User: A tyrosine sits amid the helices of this site on a DUF4129 domain-containing protein from a Thermoleophilia bacterium. The binder is an antibody Fv.

Target: MWPFRRRRFRELVNRQLSIFALDHERLVMEARTALVGYGTEQDPNQALQHYGEHDELAEQVEDHLDAMYRNFSFTLEPKAAQEYRREFARRAKAVYGDLLPRLTFDSDEDKLPE

Starting binder: VH: QVQLVQSGAEVKKPGSSVKVSCKASGGSFGVAIWSWVRQAPGQGLEWMGWIVPIFGVINYAQKFQGRVIITADESSNTAYMELNSLKSEDTAVYYCAKKGLRGPHIRLKKPRYYEDIWGQGTMVTVSS VL: DIVLTQTPLSLPVSLGDQASISCRSSQSLLSSNGLSSLHWYLQKPGQSPKLLIYKISKRASGVPDRFSGSGSGTDFTLKISRVEAEDLGVYFCSQQDGFKTQTFGAGTKLELK

Computed backbone of the complex, before any changes:
């Protein structure tokens, strides 16, 4: 059989996410800590506050991931960019899926009909 | 795409009560902040309070504490605002607004503030 | 209670002008628990308010890039690089104090000279 499709960007994305983990270690830890605070809090008002803290920190993680993704994706031709998007999304979901369970890049809204 | 449709205009006498409804055409009922904001003729926006159904949290502006009751009904995807002891200065357009409240277990694909949708407004006129 | 002070209250412009609207908070967002932020709404004539900018500088979906927000602490600014006819209306800044309260500025009317 001819070679099957390789995960072209696997090693690059692994390296990118390793750098991301080092650069944003505190932010990620705080987001996860707030998530635990939400999950263990009995008072509804305090649980809502922990949820809000987690949500804000998770959005910052998402913004940083998106920036790293877009900075590299912009340099690629369309087919390569699609391969990179799939690999980046898969690996980011594997590592940060607890924070960003529906993480996607290049939403359908970016392709609105003319 | 989600729309908020409010109940129709009302004319009320001082001392009476009004209850305004706000129905969403879709979206999450409980994972949301349902806010009520009013606008007197020629005036700015004034927040009255909100409800967050999934948490069972309700907060009212101090000015309206004791006069306003905000509720929500899951089966009809509808929020309600009741204002009691009406005065002429309560003449205003009453808006509902719905913001998505996104969480780790129910997070949607889109940004959290992306769903910030307002109803068409309900004119309430208080006159003798 | 947090008070938001908008200036100017009325901003007459010609189409194509740059416009700048200020919002000042009576309390610093830097001293909040990280959940408070400042937002901008546009209310066009005869319409409901619509979110324009959230969390100081993030554009809502469908908002053109000629709109930008900036600021920190107590001082915040909305800028329009080139005013178009569809931009006319009343602009409100708003502060949401986590899940406790919400406050609006008095509004700035953007109108033709």
């Amino acid at each position: 059989m001819w070679p099957f499709r390789r995960r072209r960007f696997r090693e690059l994305v692994n390296r990118q996410l390793s750098i991301f983990a080092l650069d944003h270690e505190r932010l990620v830890m705080e987001a996860r800590t707030a998530l635990v605070g939400y999950g263990t809090e009995q008072d509804p008002n305090q649980a809502l506050q922990h949820y809000g803290e987690h949500d804000e920190l998770a959005e910052q993680v998402e913004d940083h991931l998106d920036a790293m993704y877009r900075n590299f994706s912009f340099t690629l031709e369309p087919k390569a960019a699609q391969e990179y998007r799939r690999e980046f999304a898969r690996r980011a979901k594997a590592v940060y899926g607890d924070l960003l369970p529906r993480l996607t890049f290049d939403s359908d809204e970016d392709k609105l009909p003319e | 795409q989600v729309q908020l449709v409010q109940s129709g205009a009302e004319v009320k006498k001082p001392g009476s009560s009004v209850k305004v409804s706000c129905k969403a055409s879709g979206g999450s009922f409980g994972v949301a902040i349902w806010s009520w904001v009013r606008q007197a003729p020629g005036q700015g926006l004034e927040w009255m309070g909100w409800i967050v159904p999934i948490f069972g949290v309700i907060n009212y502006a101090q000015k309206f504490q004791g006069r306003v009751i905000i509720t929500a009904d899951e089966s009809s995807n509808t929020a309600y605002m009741e204002l009691n002891s009406l005065k002429s200065e309560d003449t205003a357009v009453y808006y509902c607004a719905k913001k998505g409240l996104r969480g780790p277990h129910i997070r949607l694909k889109k940004p959290r503030y992306y769903e910030d949708i307002w109803g068409q407004g309900t004119m309430v006129t208080v006159s003798s | 209670d947090i008070v938001l002070t908008q200036t100017p209250l009325s901003l007459p412009v010609s189409l194509g002008d740059q416009a700048s609207i200020s919002c000042r908070s009576s309390q610093s967002l830097l001293s909040s628990n990280g959940l408070s932020s400042l937002h901008w709404y546009l209310q066009k004539p005869g319409q409901s308010p619509k979110l324009l900018i959230y969390k100081i500088s993030k554009r809502a979906s469908g908002v053109p890039d000629r709109f930008s927000g900036s600021g920190s602490g107590t001082d915040f600014t909305l800028k329009i690089s080139r005013v178009e006819a569809e931009d006319l209306g009343v602009y409100f800044c708003s502060q949401q104090d986590g899940f406790k309260t919400q406050t609006f500025g008095a509004g700035t009317k953007l109108e033709l000279k």

What surrounds that tyrosine?

Reply: Tyr51 lies between a hydrophobic patch around Leu48 and an acidic stretch including Asp55, Glu56, Glu59 and Asp63. Binder residues carry HC (heavy chain) or LC (light chain), numbered sequentially along each chain; all others are the target's. The structures are modeled, so every effect on binding is a prediction, not a measurement.

User: Indicate whether HC Val57 to Met with LC Lys58 to Arg raises, lowers or preserves binding.

Reply: The pair is predicted to lower it. HC Val57 rests against Pro44, Asn45 and Leu48, while LC Lys58 forms salt bridges with Glu59 and Asp63. Arginine keeps the charge, so bulk at either position may be the problem, but this candidate has no reliable pose to check.

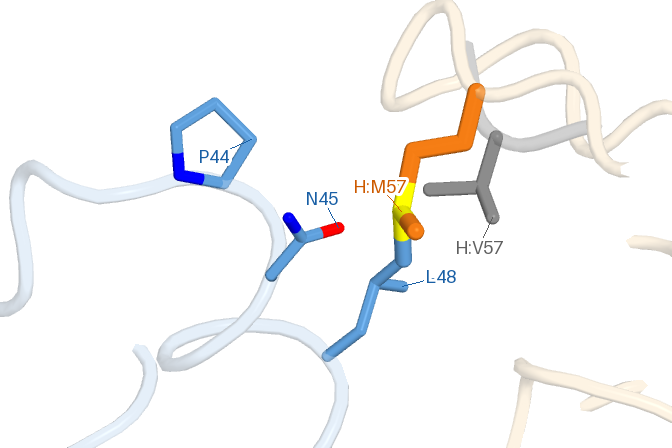
HC Val57 to Met beside Pro44, Asn45 and Leu48, with the old side chain gray, the new one orange and target residues blue. These views use one predicted model apiece and draw its polar contacts as dashes; the text follows the consensus of the predictions, so the two can differ.

User: Do HC Arg107 to His, HC Lys109 to Gln and LC Lys58 to Met leave affinity intact?

Reply: No, predicted affinity drops. HC Arg107 pairs with Asp55 and HC Lys109 lies against Ser107. The new pose is uncertain, but removing positive charge, including the LC Lys58 salt bridges, plausibly hurts on an acidic surface.

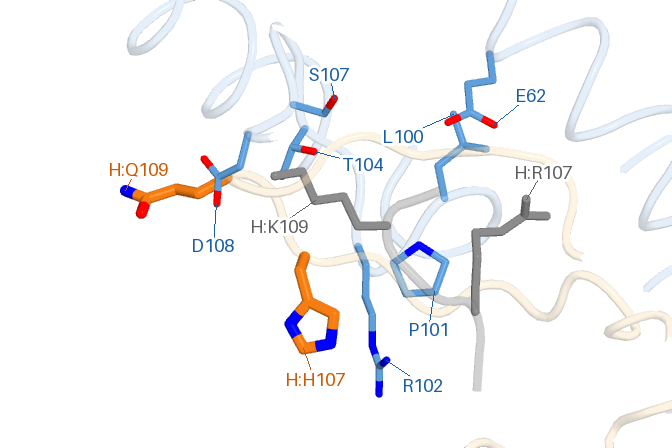
HC Arg107 to His and HC Lys109 to Gln, overlaid on the earlier pose near Glu62, Arg102 and Ser107.

User: Should I expect HC Asn59 to Gln with LC Lys55 to Ala to boost binding?

Reply: No, expect a decline. HC Asn59 only grazes Asn45, whereas LC Lys55 bridges Glu56 and Glu59, which alanine cannot do. That is the likelier cause, though no dependable pose emerges.

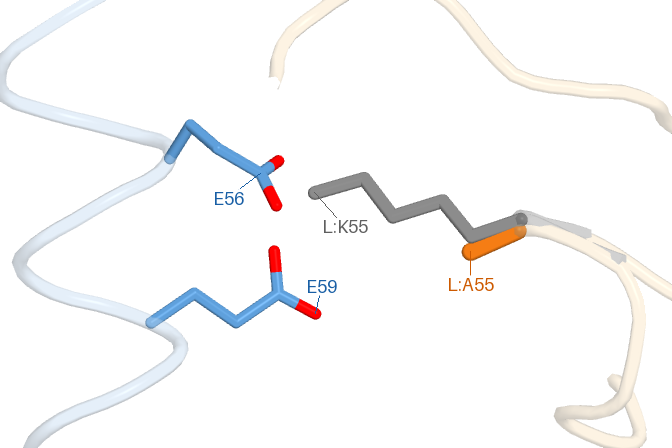
LC Lys55 to Ala, overlaid on the earlier pose beside Glu56 and Glu59.

User: What consequence do HC Phe55 to Tyr, LC Tyr54 to Ser and LC Lys58 to Leu have?

Reply: Predicted binding becomes weaker, with the pose unresolved. HC Phe55 nestles among Tyr38, Ala47, Leu48 and Tyr51, where an added hydroxyl may fit poorly. LC Tyr54 has no lasting contact to lose, but leucine cannot replace the LC Lys58 salt bridges.

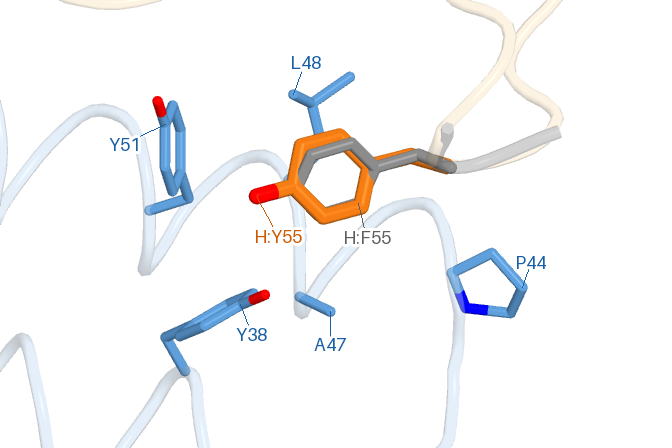
HC Phe55 to Tyr, overlaid on the earlier pose among Tyr38, Ala47, Leu48 and Tyr51.

User: Does HC His105 to Asp with LC Asn33 to Thr weaken or strengthen the association?

Reply: It strengthens it in the model, and this candidate becomes the current lead. LC Asn33 only brushes Gln49, whereas the threonine settles against Glu53 as the pose shifts. HC position 105 has no stable contact either way. Better packing may help, but the two changes cannot be separated.

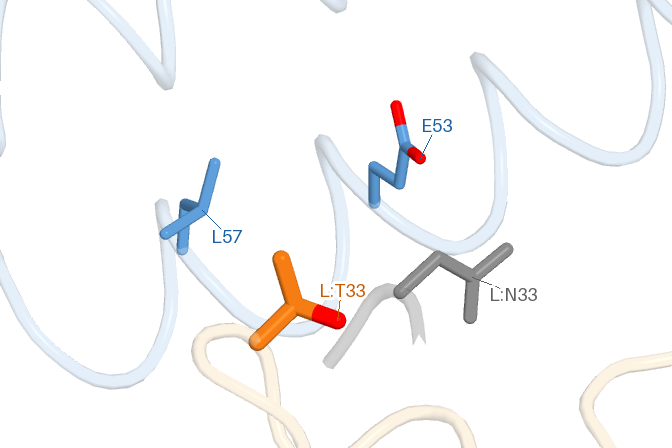
LC Asn33 to Thr near Glu53 and Leu57, with the old binder overlaid on the new pose.

User: Claim: a candidate with HC Arg102 to Asn and HC Arg107 to Lys binds about as well as the current lead. True or false?

Reply: True, as predicted, so the lead stays. In the current lead, HC Arg102 only skims Tyr51 and Asp55, and HC Arg107 no longer holds the target, so there seems little to lose. The replacements make only glancing contacts, while the pose moves and LC Lys55 packs against Glu56.

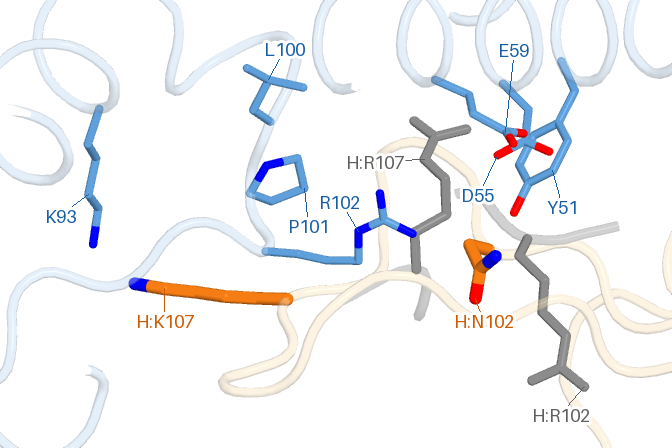
HC Arg102 to Asn and HC Arg107 to Lys near the target's Tyr51, Asp55 and Arg102.

User: Indicate whether HC Arg107 to Lys, HC Leu108 to Arg and HC Lys109 to Ser raise, lower or preserve binding.

Reply: They are predicted to preserve it, and are not kept. In a shifted pose, HC Arg108 turns a faint contact with the target's Arg102 into a backbone hydrogen bond, and HC Ser109 removes a positive charge near that same arginine. HC Lys107 just grazes it. These apparent gains leave the lack of improvement unexplained.

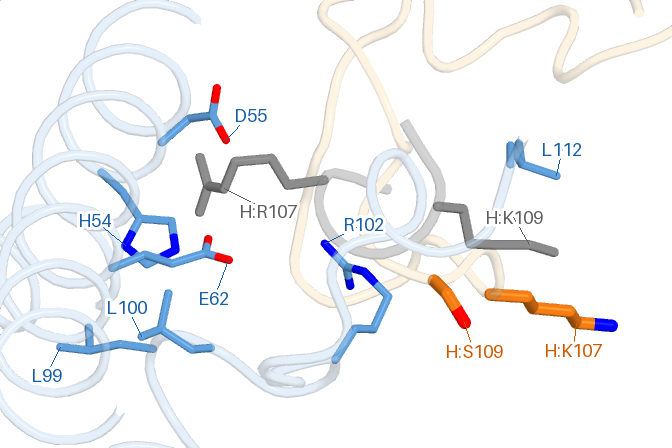
HC Lys109 to Ser and HC Arg107 to Lys near the target's Leu100, Arg102 and Leu112.

User: Do HC Phe55 to Ile and HC Leu108 to Val leave affinity intact?

Reply: No, predicted affinity drops sharply, and no trustworthy pose remains. HC Leu108 hardly meets the target's Arg102, so suspicion falls on losing the HC Phe55 ring. Branched isoleucine is hydrophobic too, but may not fit the space between Tyr38 and Tyr51.

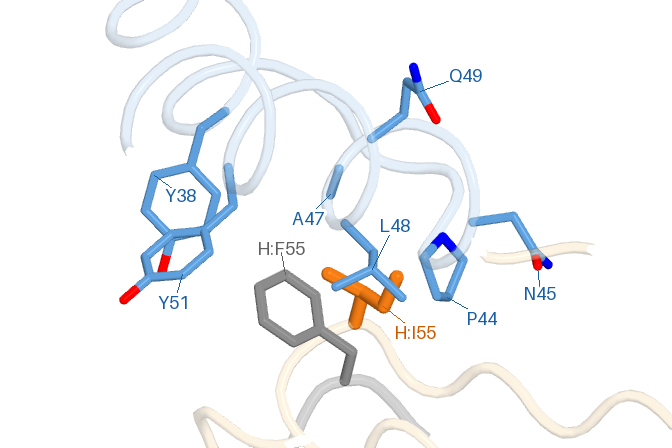
HC Phe55 to Ile, overlaid on the earlier pose among Tyr38, Leu48 and Tyr51.

User: Should I expect HC Lys110 to Arg, LC Ser31 to Lys and LC Leu35 to Thr to boost binding?

Reply: Yes, a boost is predicted, making this the current lead. LC Lys31 forms a salt bridge with Glu56 where serine had no steady contact. LC Thr35 trades leucine's packing on Gly52 for a hydrogen bond to Glu56 and packing on Gln60. Both suit this acidic helix, perhaps outweighing the approach of previously unengaged HC position 110 to the target's like-charged Arg102.

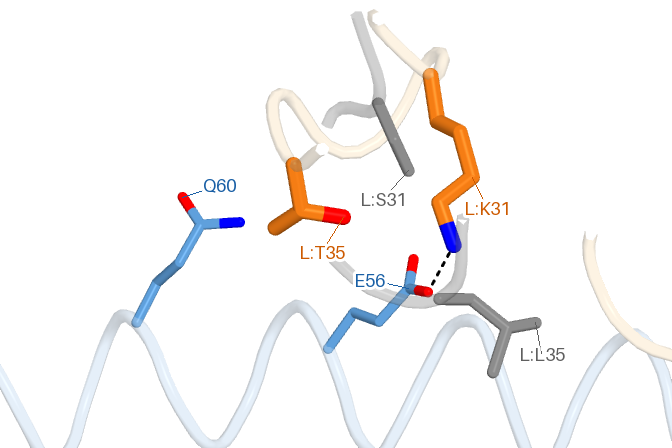
LC Leu35 to Thr and LC Ser31 to Lys beside Glu56 and Gln60, with the old binder overlaid on the new pose.

User: What consequence do HC Arg102 to Met and LC Phe99 to Ala have?

Reply: Modeled binding becomes weaker. HC Arg102 now forms salt bridges with Glu59 and Glu62; methionine keeps only the backbone hydrogen bond to Tyr51. LC Ala99 still reaches Leu48 but loses Gly52. The pose also shifts, pulling HC Pro104 off Tyr38 and Tyr51, and HC Ile106 off Pro101. Either change could be responsible.

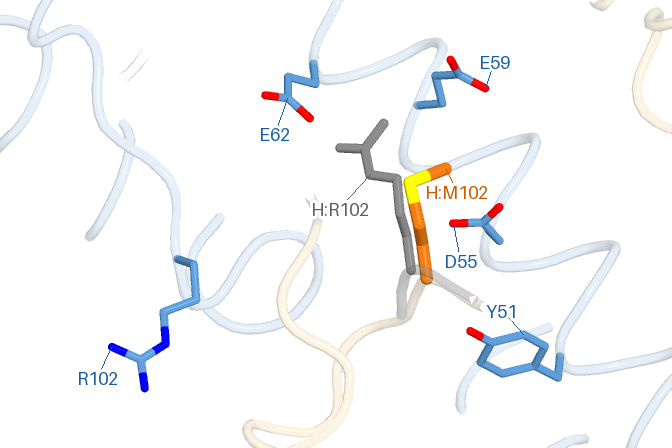
HC Arg102 to Met near Tyr51, Asp55, Glu59 and Glu62.

User: Do HC Val57 to Leu, HC Gly103 to Asn and HC Arg110 to Lys weaken or strengthen the association?

Reply: They weaken it greatly in the prediction, leaving the pose in doubt. Leucine may crowd the spot valine fills beside Leu48, and asparagine adds a side chain where glycine slips past Tyr51, Asp55 and Pro101. HC Lys110 retains the positive charge that sat near the target's Arg102.

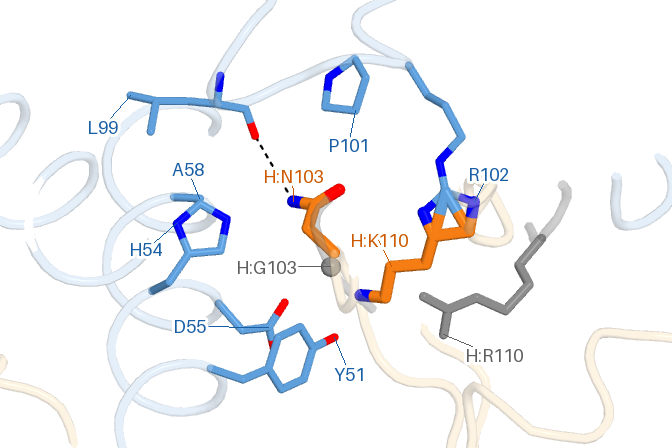
HC Arg110 to Lys and HC Gly103 to Asn near the target's Tyr51, Asp55, Pro101 and Arg102.

User: Claim: a candidate with HC Ile54 to Ala and HC Arg107 to Lys binds about as well as the current lead. True or false?

Reply: False; it is predicted to bind better and becomes the current lead. Neither position holds the target before or after, but HC Arg102 gains a backbone hydrogen bond to Asp55. The effect may be indirect, through loop shape.

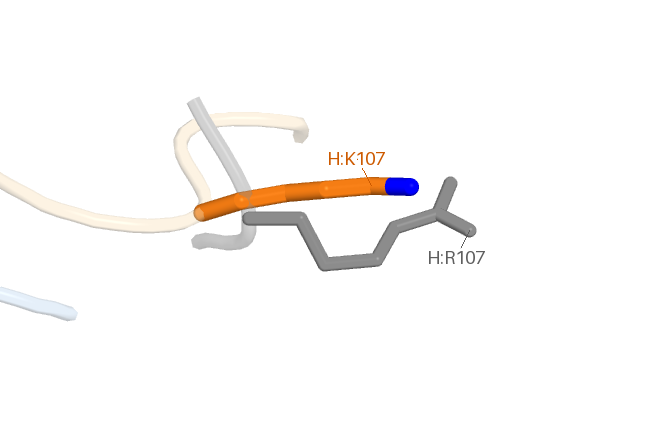
HC Arg107 to Lys, with no target residue close enough to draw.

User: Indicate whether LC Thr33 to Val, LC Tyr54 to Lys and LC Lys58 to Gln raise, lower or preserve binding.

Reply: They lower predicted binding substantially. LC Thr33 packs against Glu53, Glu56 and Leu57 and hydrogen-bonds to Glu56 and Gln60; valine, lacking the hydroxyl, keeps only Leu57. LC Gln58 loses the salt bridges to Glu59 and Asp63. As the pose shifts, LC Lys31 and LC Thr35 release Glu56, and HC Arg102 loses its bond to Asp55. LC Lys54 gains a salt bridge to Glu59, which tyrosine only brushed, but apparently cannot compensate.

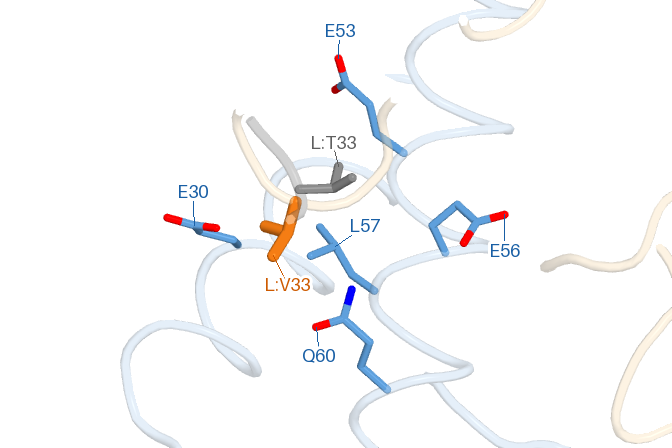
LC Thr33 to Val near Glu53, Glu56, Leu57 and Gln60.

User: Do HC Ser28 to Thr, HC Leu108 to Gly and HC Asp116 to Glu leave affinity intact?

Reply: Predicted affinity actually increases, so this becomes the current lead. None of the new residues steadily contacts the target, and HC position 108 gives up a backbone hydrogen bond to the target's Arg102. However, HC Gly103 and HC Pro104 gain backbone hydrogen bonds to Tyr51, and HC Arg102 gains a salt bridge to Glu59, while HC Pro104 leaves Leu35 and His54. Glycine's flexibility may let CDR-H3 reseat, though no change is tested alone.

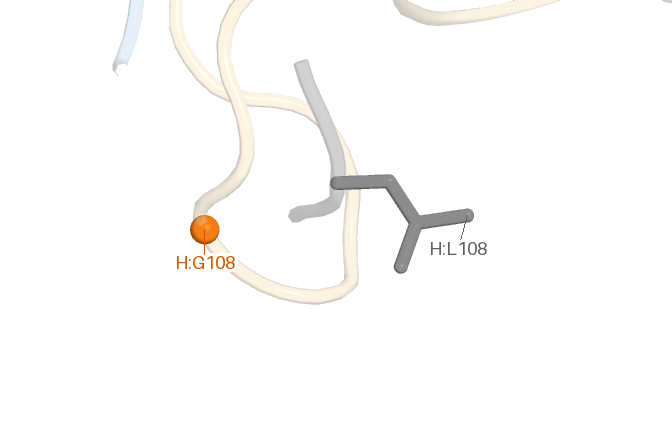
HC Leu108 to Gly, with the old binder overlaid on the new pose and no target residue close enough to draw.

User: Which design is best overall?

Reply: That last candidate, which has a confidently modeled interface and is predicted to bind far better than the start.

Final binder: VH: QVQLVQSGAEVKKPGSSVKVSCKASGGTFGVAIWSWVRQAPGQGLEWMGWIVPAFGVINYAQKFQGRVIITADESSNTAYMELNSLKSEDTAVYYCAKKGLRGPDIKGKRPRYYEEIWGQGTMVTVSS VL: DIVLTQTPLSLPVSLGDQASISCRSSQSLLKSTGTSSLHWYLQKPGQSPKLLIYKISKRASGVPDRFSGSGSGTDFTLKISRVEAEDLGVYFCSQQDGFKTQTFGAGTKLELK

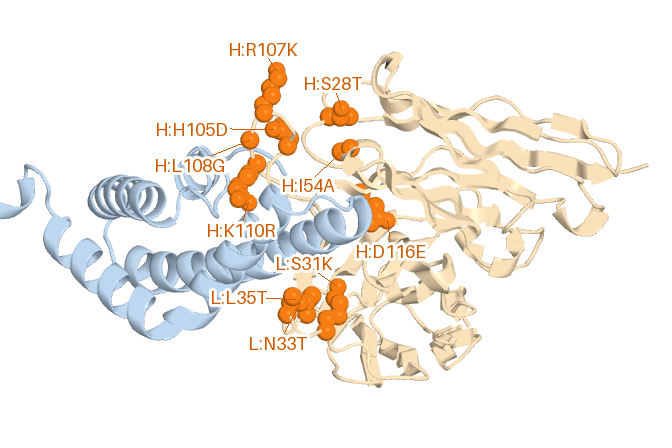
The final complex, with the target pale blue, the binder pale orange and side chains that differ from the start as orange spheres.

User: What does this target want from a binder?

Reply: Around Leu48 and Tyr51, the predictions favor hydrophobic packing from aromatic HC Phe55 and LC Phe99 and compact HC Val57, with HC Gly103 and HC Pro104 bringing the backbone within hydrogen-bonding reach of Tyr51. Along the acidic helix they favor positive side chains: LC Lys31 for Glu56, LC Lys55 for Glu59, LC Lys58 for Glu59 and Asp63, and HC Arg102 for Glu59 and Glu62. Small polar threonines at LC positions 33 and 35 engage Glu56 and Gln60, and HC Arg110 ends up against His54 and the loop from Asp98 to Pro101.

They argue against enlarging HC Val57 or HC Gly103, replacing HC Phe55, removing the LC Thr33 hydroxyl, neutralizing side chains that form salt bridges, or swapping LC Lys58 even for arginine. Every candidate combines changes, so each preference remains an inference.